The target is a MarR family EPS-associated transcriptional regulator.

Target sequence: MHSAPHRPMTPKDEAHFKLLRILELEPDITQRELARRLGVSMGKANYLLNGLIEKGLVKASNFSRGDHKLNKLIYLLTPAGFTNRVQLTRCYLARKEAEYEALHIEIESLRQAQLEAESKGL

Starting nanobody, numbered sequentially along the chain: QVQLVESGGGLVQPGGSLRLSCAASGFDIPPPLLNWYRQVPGQGLEWVTSIEYPHFIVYADSVKGRFTVSRDNPKSTVSLQMNSLKPEDTGVYYCMAWDDPDHEDYHWGQGTQVTVSS

Predicted structure:
């Protein structure tokens, strides 16, 4: 790892990351669908979303392009939101890579134990 | 006045390629963050890729490995090279950029149609 040290990812950081990622991918997602994807209540989704807006990471706006006017809010990551999402992705990836390595080590240990049991006729 | 103009759309067969351009004018400095989105008429808006000068390029999983975004700051253009096109890539492609000096607003282009059909 060549970057500066950073603190471990908290559950709030993970929810924050997932929210920014969803909004990045689907700017016109409804709050109801957002709540469903996050596995939280509508009230919790609204609270989290408003927190990102208040921090200047997300801006709510109207979109009116194409053959038919979209008549709903869209959520755009600001430049600060994009940078924050990129940083959180690095943290999330580092955690997942550590989990993968730990799982790999565990699987190899179990394979060796199974091979030993088989060689002893157990 | 800030303007974004997309170009380079067209009709191609599956497996074909297209190169889109987004020409930016009226910005005091090159936008720090420029994005590509796409929309099938009557459907939702889908993010394709973002480029943050000078450090980061990020792609949606559905286009990763097939699309390449690049930036030519002297010409104030961003290009999107689209290879191995699929019918699912059909849509109107929009570029969007944030106005860096104030971070107060964002600007959309008018869109360019990409159609992938045999």
């Amino acid at each position: 790892m060549h970057s500066a040290p950073h603190r471990p990812m908290t559950p709030k950081d993970e929810a924050h990351f997932k929210l920014l990622r969803i909004l990045e991918l689907e700017p016109d997602i409804t709050q109801r669908e957002l709540a469903r994807r996050l596995g939280v209540s509508m009230g919790k989704a609204n609270y989290l979303l408003n927190g990102l807006i208040e921090k200047g990471l997300v801006k709510a706006s109207n979109f009116s392009r194409g053959d038919h006017k979209l008549n709903k809010l869209i959520y755009l990551l600001t430049p600060a939101g994009f940078t924050n999402r990129v940083q959180l992705t690095r943290c999330y990836l580092a955690r997942k890579e550590a989990e993968y390595e730990a799982l790999h080590i565990e699987i190899e240990s179990l394979r060796q134990a199974q091979l030993e049991a088989e060689s002893k006729g157990l | 006045q800030v303007q974004l103009v997309e170009s380079g759309g067209g009709l191609v067969q599956p497996g074909g390629s297209l190169r889109l351009s987004c020409a930016a004018s009226g910005f005091d400095i090159p936008p720090p963050l420029l994005n590509w989105y796409r929309q099938v008429p009557g459907q939702g808006l889908e993010w394709v890729t973002s480029i943050e000068y000078p450090h980061f390029i990020v792609y949606a999983d559905s286009v990763k490995g097939r699309f390449t975004v690049s930036r030519d700051n002297p010409k104030s253009t961003v290009s999107l090279q689209m290879n191995s096109l699929k019918p699912e890539d059909t849509g109107v492609y929009y570029c969007m950029a944030w106005d860096d000096p104030d971070h107060e607003d964002y600007h959309w282009g008018q869109g360019t149609q990409v159609t992938v059909s045999s």

All structures, and all verdicts on whether a change helped binding, were computed rather than measured.

## Candidate 1: L33F, D99N, Y106D

In the binder's CDR1, Leu33 lay against target Pro79 and Phe82. In CDR3, Asp99 had no steady contact, while Tyr106 touched target Lys59 and Leu76 and hydrogen-bonded to Ser61. The modeled complex suggested that these changes tightened binding, and they were carried forward.

Phe33 kept leucine's partners. Asp106 still reached target Ser61 and Leu76 and now formed a salt bridge with Lys59. That charge pairing plausibly helped, though no change was tested alone.

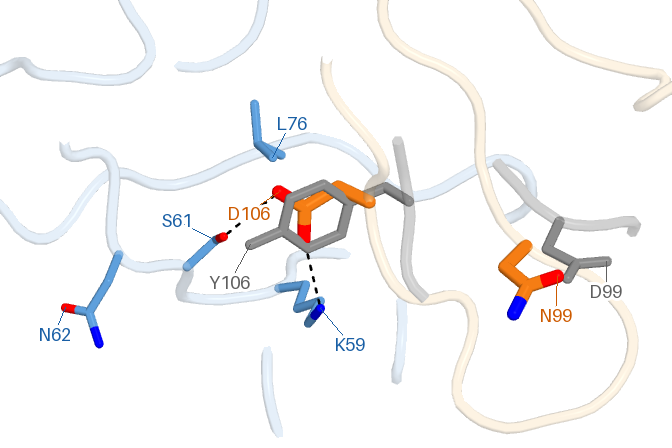
Y106D and D99N near target Lys59, Ser61 and Leu76, with old side chains gray, new ones orange and target residues blue. Only one of the repeated predictions is pictured each time, with dashes for its possible hydrogen bonds; the discussion ignores those that don't recur across predictions.

## Candidate 2: E52F, F56L

In the new incumbent, neither Glu52 nor Phe56 of CDR2 held a steady contact. With these changes in the binder, predicted affinity rose, and both were kept.

Phe52 settled against target Pro79, Phe82 and Thr83, and Leu56 against Phe82 and Val86. This largely nonpolar helix face probably suited a ring better than a carboxylate, which is costly to bury.

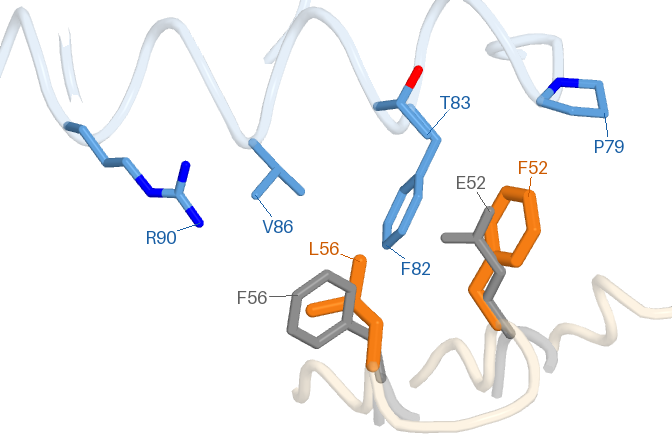
E52F and F56L beside target Pro79, Phe82, Thr83 and Val86.

## Candidate 3: F33I, I57T, V58E

Binder Phe33 touched target Pro79 and Phe82; in CDR2, Val58 touched Phe82 and Ile57 had no stable partner. Modeling suggested that the binder lost much of its affinity.

Ile33 reached only Pro79, and binder residues 52 and 56 shed contacts. Glu58 gained a salt bridge to target Arg85, apparently too little to repay the thinner hydrophobic cover.

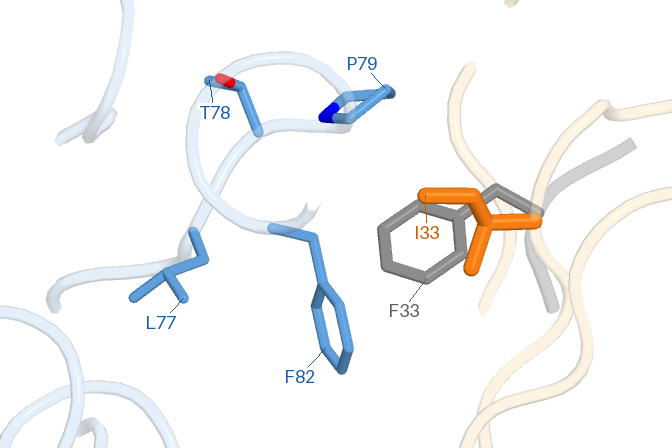
F33I near target Pro79 and Phe82.

## Candidate 4: F52M, W98Y

Binder Phe52 sat on the target helix, and Trp98 in CDR3 spanned target Lys59, Leu76, Thr78 and Pro79. The model indicated far looser binding than the incumbent's.

The nanobody docked differently, with Met52 on target Asn50 and Tyr98 hydrogen-bonding to Asn46 and the backbone of Gly43 and Tyr47. Shrinking both aromatics may have undermined the original site.

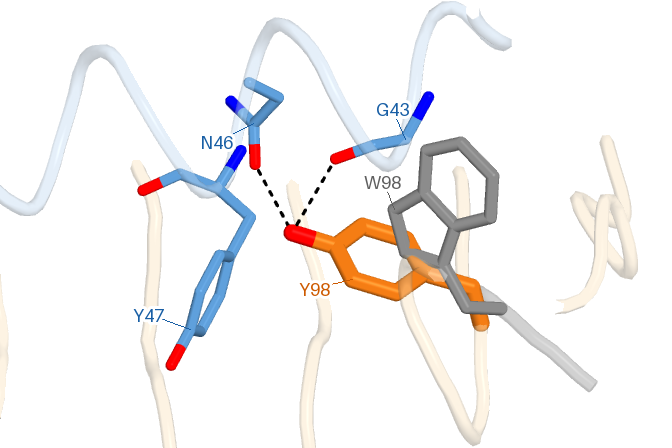
W98Y near target Gly43, Asn46 and Tyr47, with the old binder overlaid on the new pose.

## Candidate 5: S50K, D106Y

Ser50 in CDR2 touched target Phe82, and binder Asp106 engaged target Lys59, Ser61 and Leu76. When these changes went in, computed affinity fell.

Lys50 paired with target Glu24, but the restored Tyr106 kept only Leu76, and binder Glu104 lost its backbone hydrogen bond to Lys59. This supported a role for the acid at 106, although Lys50 might have shared the blame.

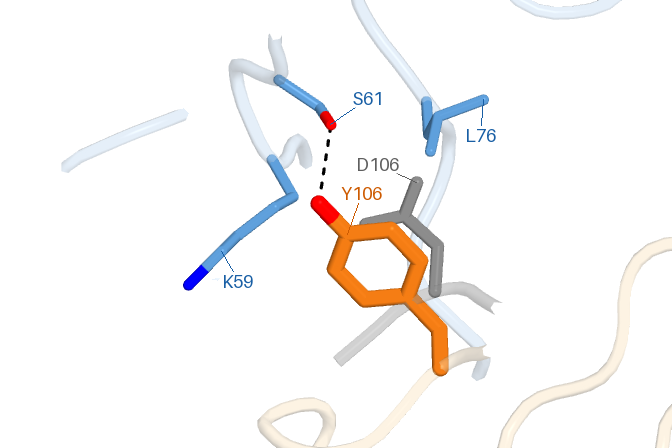
D106Y beside target Lys59, Ser61 and Leu76.

## Candidate 6: F33N, F52L

Both binder phenylalanines rested on target Pro79 and Phe82. Modeling suggested a large loss of affinity upon their replacement.

The binder could not be placed reliably, so there were no new contacts to read. A polar amide and a smaller aliphatic group presumably covered the helix poorly.

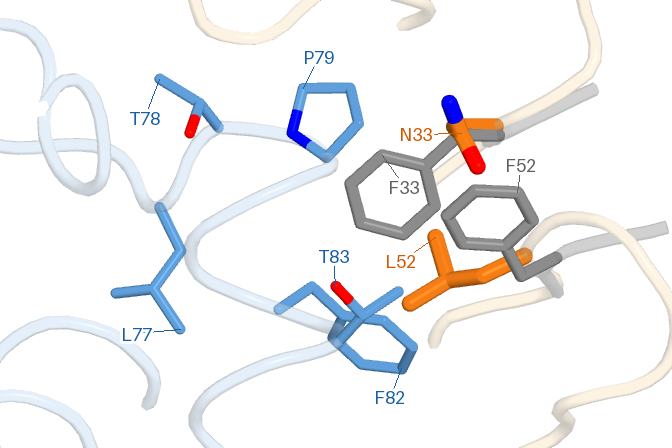
F33N and F52L superimposed on the earlier pose, near target Pro79 and Phe82.

## Candidate 7: F33Y, S50Q, W98F

Binder Phe33 and Ser50 shared target Phe82, while Trp98 bridged the target's strands and the start of its helix. The prediction was for much weaker binding than the incumbent's.

No trustworthy complex emerged. Crowding around Phe82 or the smaller ring at 98 could have been responsible.

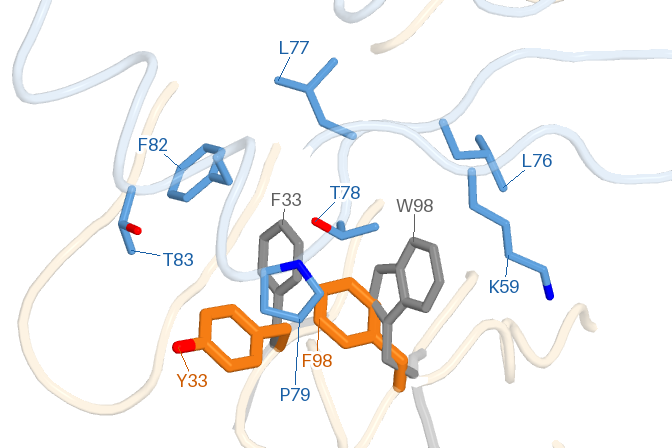
W98F and F33Y placed on the earlier pose, near target Lys59, Leu76, Pro79 and Phe82.

## Candidate 8: F52Y, W98F, H103F

Binder Phe52, Trp98 and CDR3's His103 all touched target Pro79. With the three substituted, predicted affinity dropped.

The binder moved, with Tyr52 hydrogen-bonding to target Asn46 and the Tyr47 backbone, Phe98 lying on Gly43 and Tyr47, and Phe103 lacking a steady partner. As in candidate 4, relocation accompanied loss of the tryptophan, suggesting it anchored the pose.

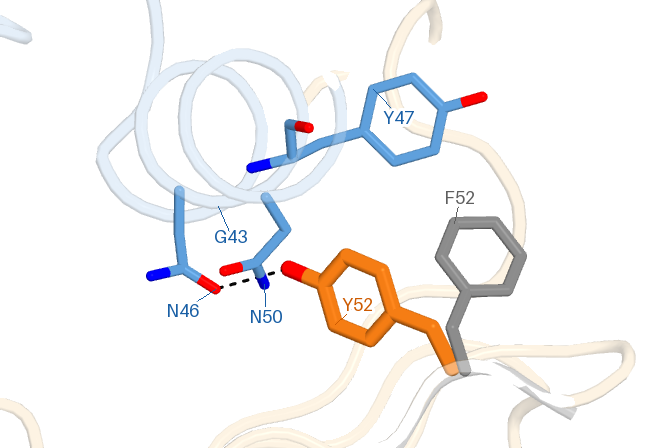
F52Y near target Asn46, Tyr47 and Asn50, with the old binder aligned to the new pose.

## Candidate 9: F33Q, L56G, W98F

Binder Phe33 and Leu56 both met target Phe82, and Trp98 lay across Lys59 and Leu76. In the modeling, the binder lost affinity heavily.

Its position was uncertain. Each change removed nonpolar surface, a likely cause that contacts could not confirm.

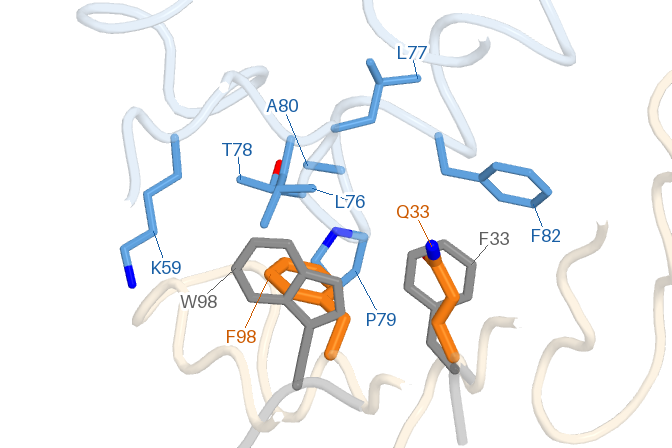
W98F and F33Q mapped onto the earlier pose, near target Lys59, Leu76 and Phe82.

## Candidate 10: F52Y, L56V

Binder Phe52 contacted target Pro79, Phe82 and Thr83, and Leu56 contacted Phe82 and Val86. The modeled complex suggested essentially unchanged binding, so the incumbent stayed.

Tyr52 retained Pro79 and Phe82, and Val56 retained Phe82. Conservative swaps seemed acceptable here, and the contacts with Thr83 and Val86 dispensable.

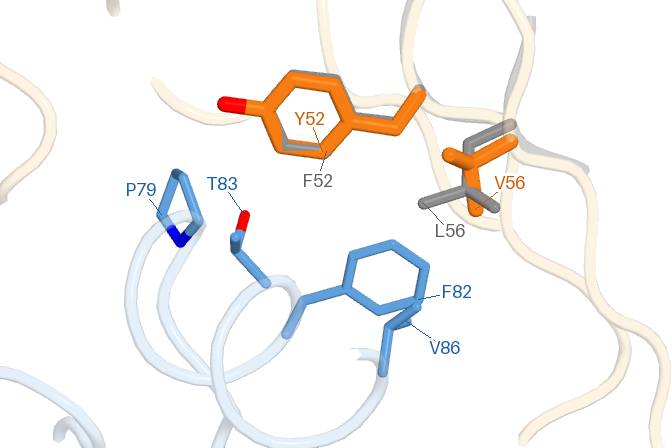
F52Y and L56V beside target Pro79, Phe82, Thr83 and Val86.

## Candidate 11: S50D, F52G

Binder Ser50 and Phe52 both bordered target Phe82. Once these changes were introduced, expected affinity fell sharply.

The model settled on no dependable arrangement. Glycine removed the ring and aspartate brought charge to a nonpolar patch, either of which could have hurt.

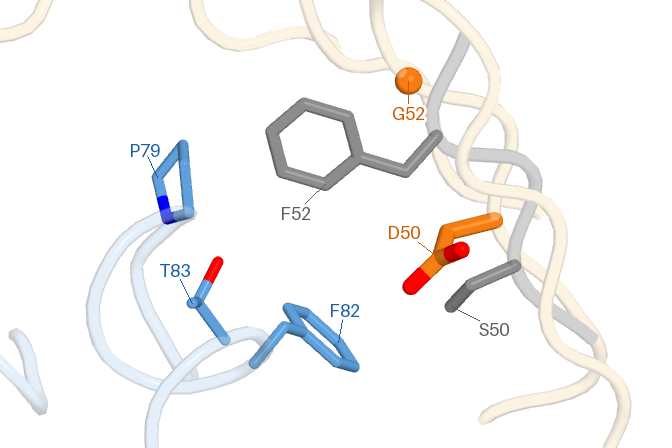
F52G and S50D near target Pro79, Phe82 and Thr83.

## Candidate 12: F33D, W98Y, D105E

Binder Phe33 and Trp98 met at target Pro79, and Asp105 in CDR3 formed a salt bridge with target Lys59. Modeling suggested that the binder gave up a great deal of affinity.

Docking was inconclusive. An acid at hydrophobic position 33 and the missing indole looked likelier causes than the longer acid at 105.

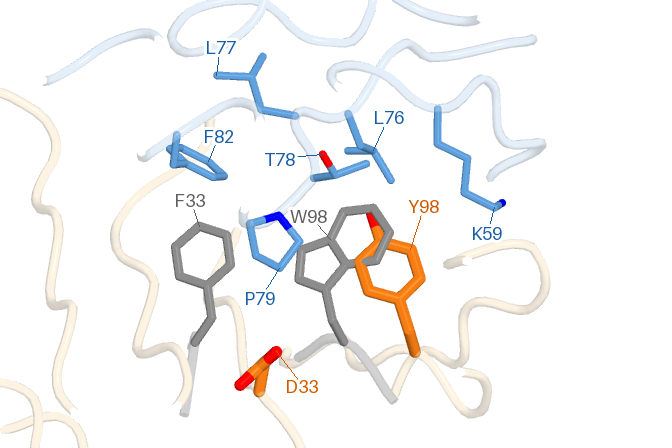
W98Y and F33D near target Lys59, Leu76, Pro79 and Phe82.

## Candidate 13: W98F, E104A

Binder Trp98 leaned on target Lys59, to which Glu104 in CDR3 made a backbone hydrogen bond. The computed complex pointed to far looser binding than the incumbent's.

The binder relocated, putting Phe98 on target Gly43 and Tyr47 while Ala104 grazed Ser41. Since alanine can make the same backbone bond, the smaller ring at 98 was the stronger suspect.

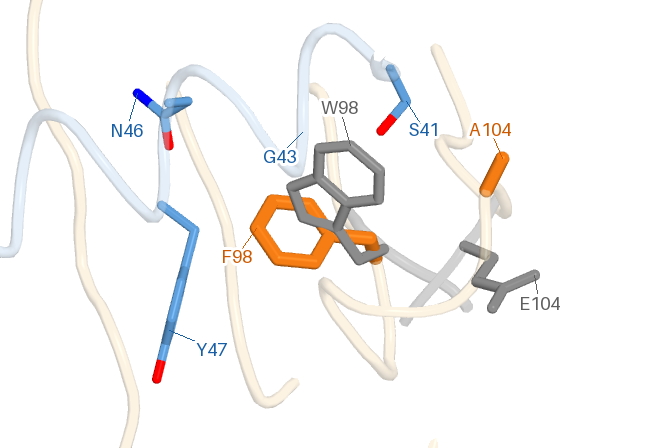
W98F and E104A near target Ser41, Gly43 and Tyr47, with the old binder fitted to the new pose.

## Candidate 14: F33L, V58I

Binder Phe33 and Val58 both pressed on target Phe82. With these two changes, predicted affinity fell steeply.

The pose slid, taking Leu33 to target Tyr47 and Ile58 to Ile53, and binder Trp47 lost its backbone bond to target Leu25. Leucine had fitted the original site in the starting design, so the contacts did not readily explain so large a drop.

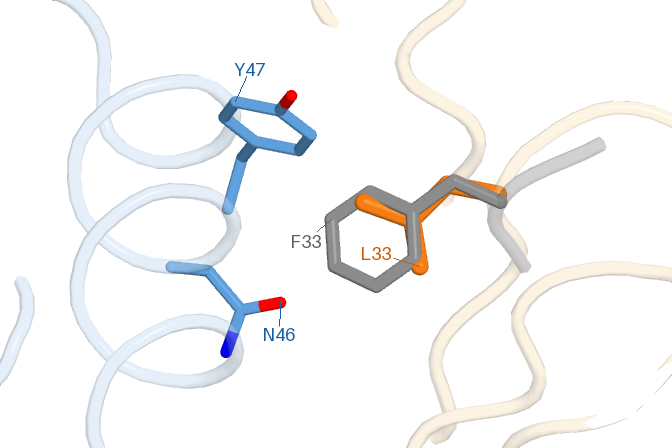
F33L near target Asn46 and Tyr47, with the old binder overlaid on the new pose.

## Candidate 15: W98N, H103V

Binder Trp98 covered target Lys59, Leu76, Thr78 and Pro79, with His103 also on Pro79. Modeling indicated a severe loss of affinity.

No credible binding mode was found. Small, polar asparagine probably could not replace the indole's broad surface.

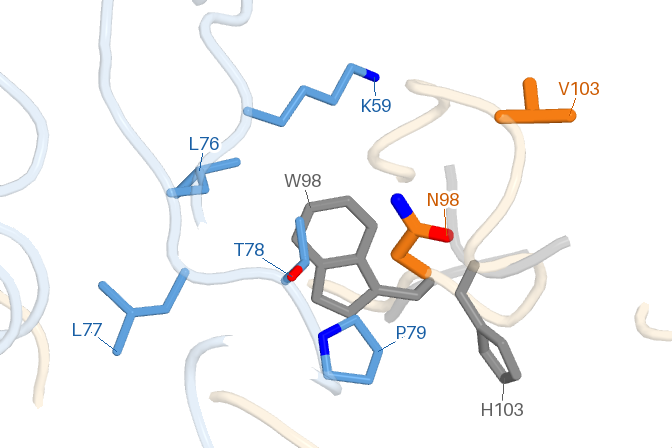
W98N and H103V set onto the earlier pose, near target Lys59, Leu76 and Pro79.

## Candidate 16: F52A, W98F, D105E

Binder Phe52 lay on the target helix, while Trp98 and Asp105 both engaged target Lys59. The modeled complex suggested greatly weakened binding.

In a different pose, Phe98 touched target Gly43, and neither Ala52 nor Glu105 found a lasting partner. Reduced aromatic surface was again the likely problem.

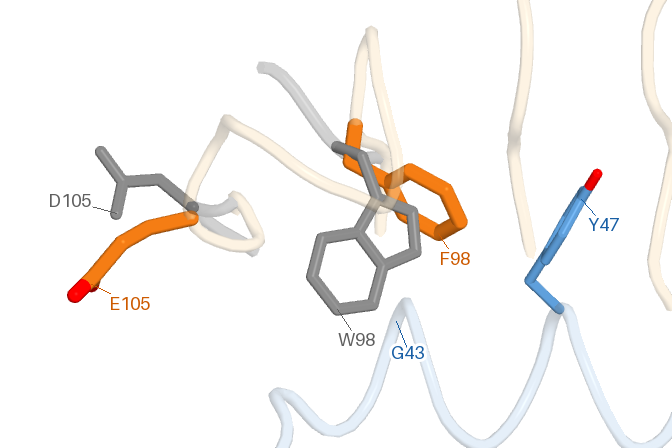
W98F and D105E with target Gly43 and Tyr47, the old binder superimposed on the new pose.

## Candidate 17: F33P, S50V, E104T

Binder Phe33 and Ser50 touched target Phe82, and the Glu104 backbone bonded to target Lys59. When all three were changed, computed affinity dropped a long way.

Val50 kept Phe82 and Thr104 gained hydrogen bonds to target Asn62, but Pro33 only brushed Pro79 and binder Leu56 left Phe82. Extra strand contacts apparently could not offset a poorer hold on the helix.

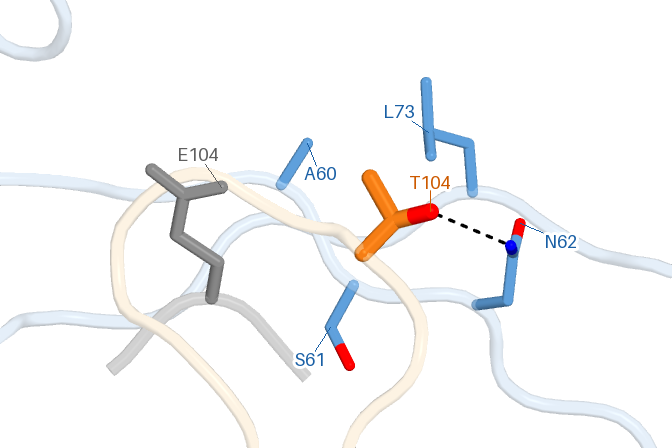
E104T near target Ala60, Ser61, Asn62 and Leu73, with the old binder aligned to the new pose.

## Candidate 18: D102P, E104G, D105E

In CDR3, Asp102 had no steady contact, while Glu104 held target Lys59 through its backbone and Asp105 through a salt bridge. Modeling suggested that the binder gained affinity, and this became the incumbent.

Pro102 met target Gly56, Gly104 preserved the backbone bond, and Glu105 only skimmed Lys59. Binder Pro101 picked up target Pro79 as Trp98 left it, and Trp47 picked up Phe82 as Phe52 left it. Proline and glycine may have reshaped the loop favorably, but the three effects were not separated.

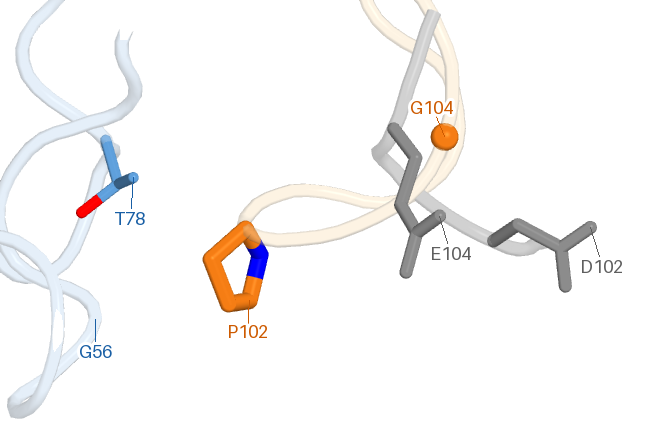
E104G and D102P near target Gly56 and Thr78, with the old binder fitted to the new pose.

## What the predictions favor

Candidate 18 was the best design, combining the changes from candidates 1, 2 and 18. It was predicted to bind far better than the start, with a confidently modeled interface.

Final sequence: QVQLVESGGGLVQPGGSLRLSCAASGFDIPPPFLNWYRQVPGQGLEWVTSIFYPHLIVYADSVKGRFTVSRDNPKSTVSLQMNSLKPEDTGVYYCMAWNDPPHGEDHWGQGTQVTVSS

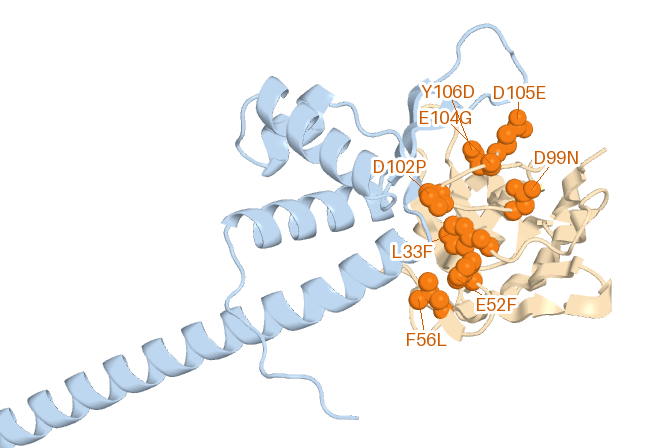
The whole final complex, with the target pale blue, the binder pale orange and side chains that differ from the start as orange spheres.

The predictions favor nonpolar cover over target Pro79 and Phe82: binder Phe33, an aromatic at 52, leucine or valine at 56, and the compact Ser50 and Val58. At target Lys59, Ser61 and Leu76 they favor aspartate at 106, supported by Trp98 and a backbone hydrogen bond from 104, in a loop carrying Pro102 and Gly104. The binder's framework also contributes, though it was never varied, with Tyr37, Leu45 and Trp47 along target residues 24 to 28, and Tyr94 and Trp108 on target Phe63.

They argue against replacing Trp98 or Phe33, even with similar residues, and against removing the ring at 52. Every such candidate fared worse, although each carried other changes too. New salt bridges or hydrogen bonds elsewhere did not rescue predicted binding when those positions were disturbed.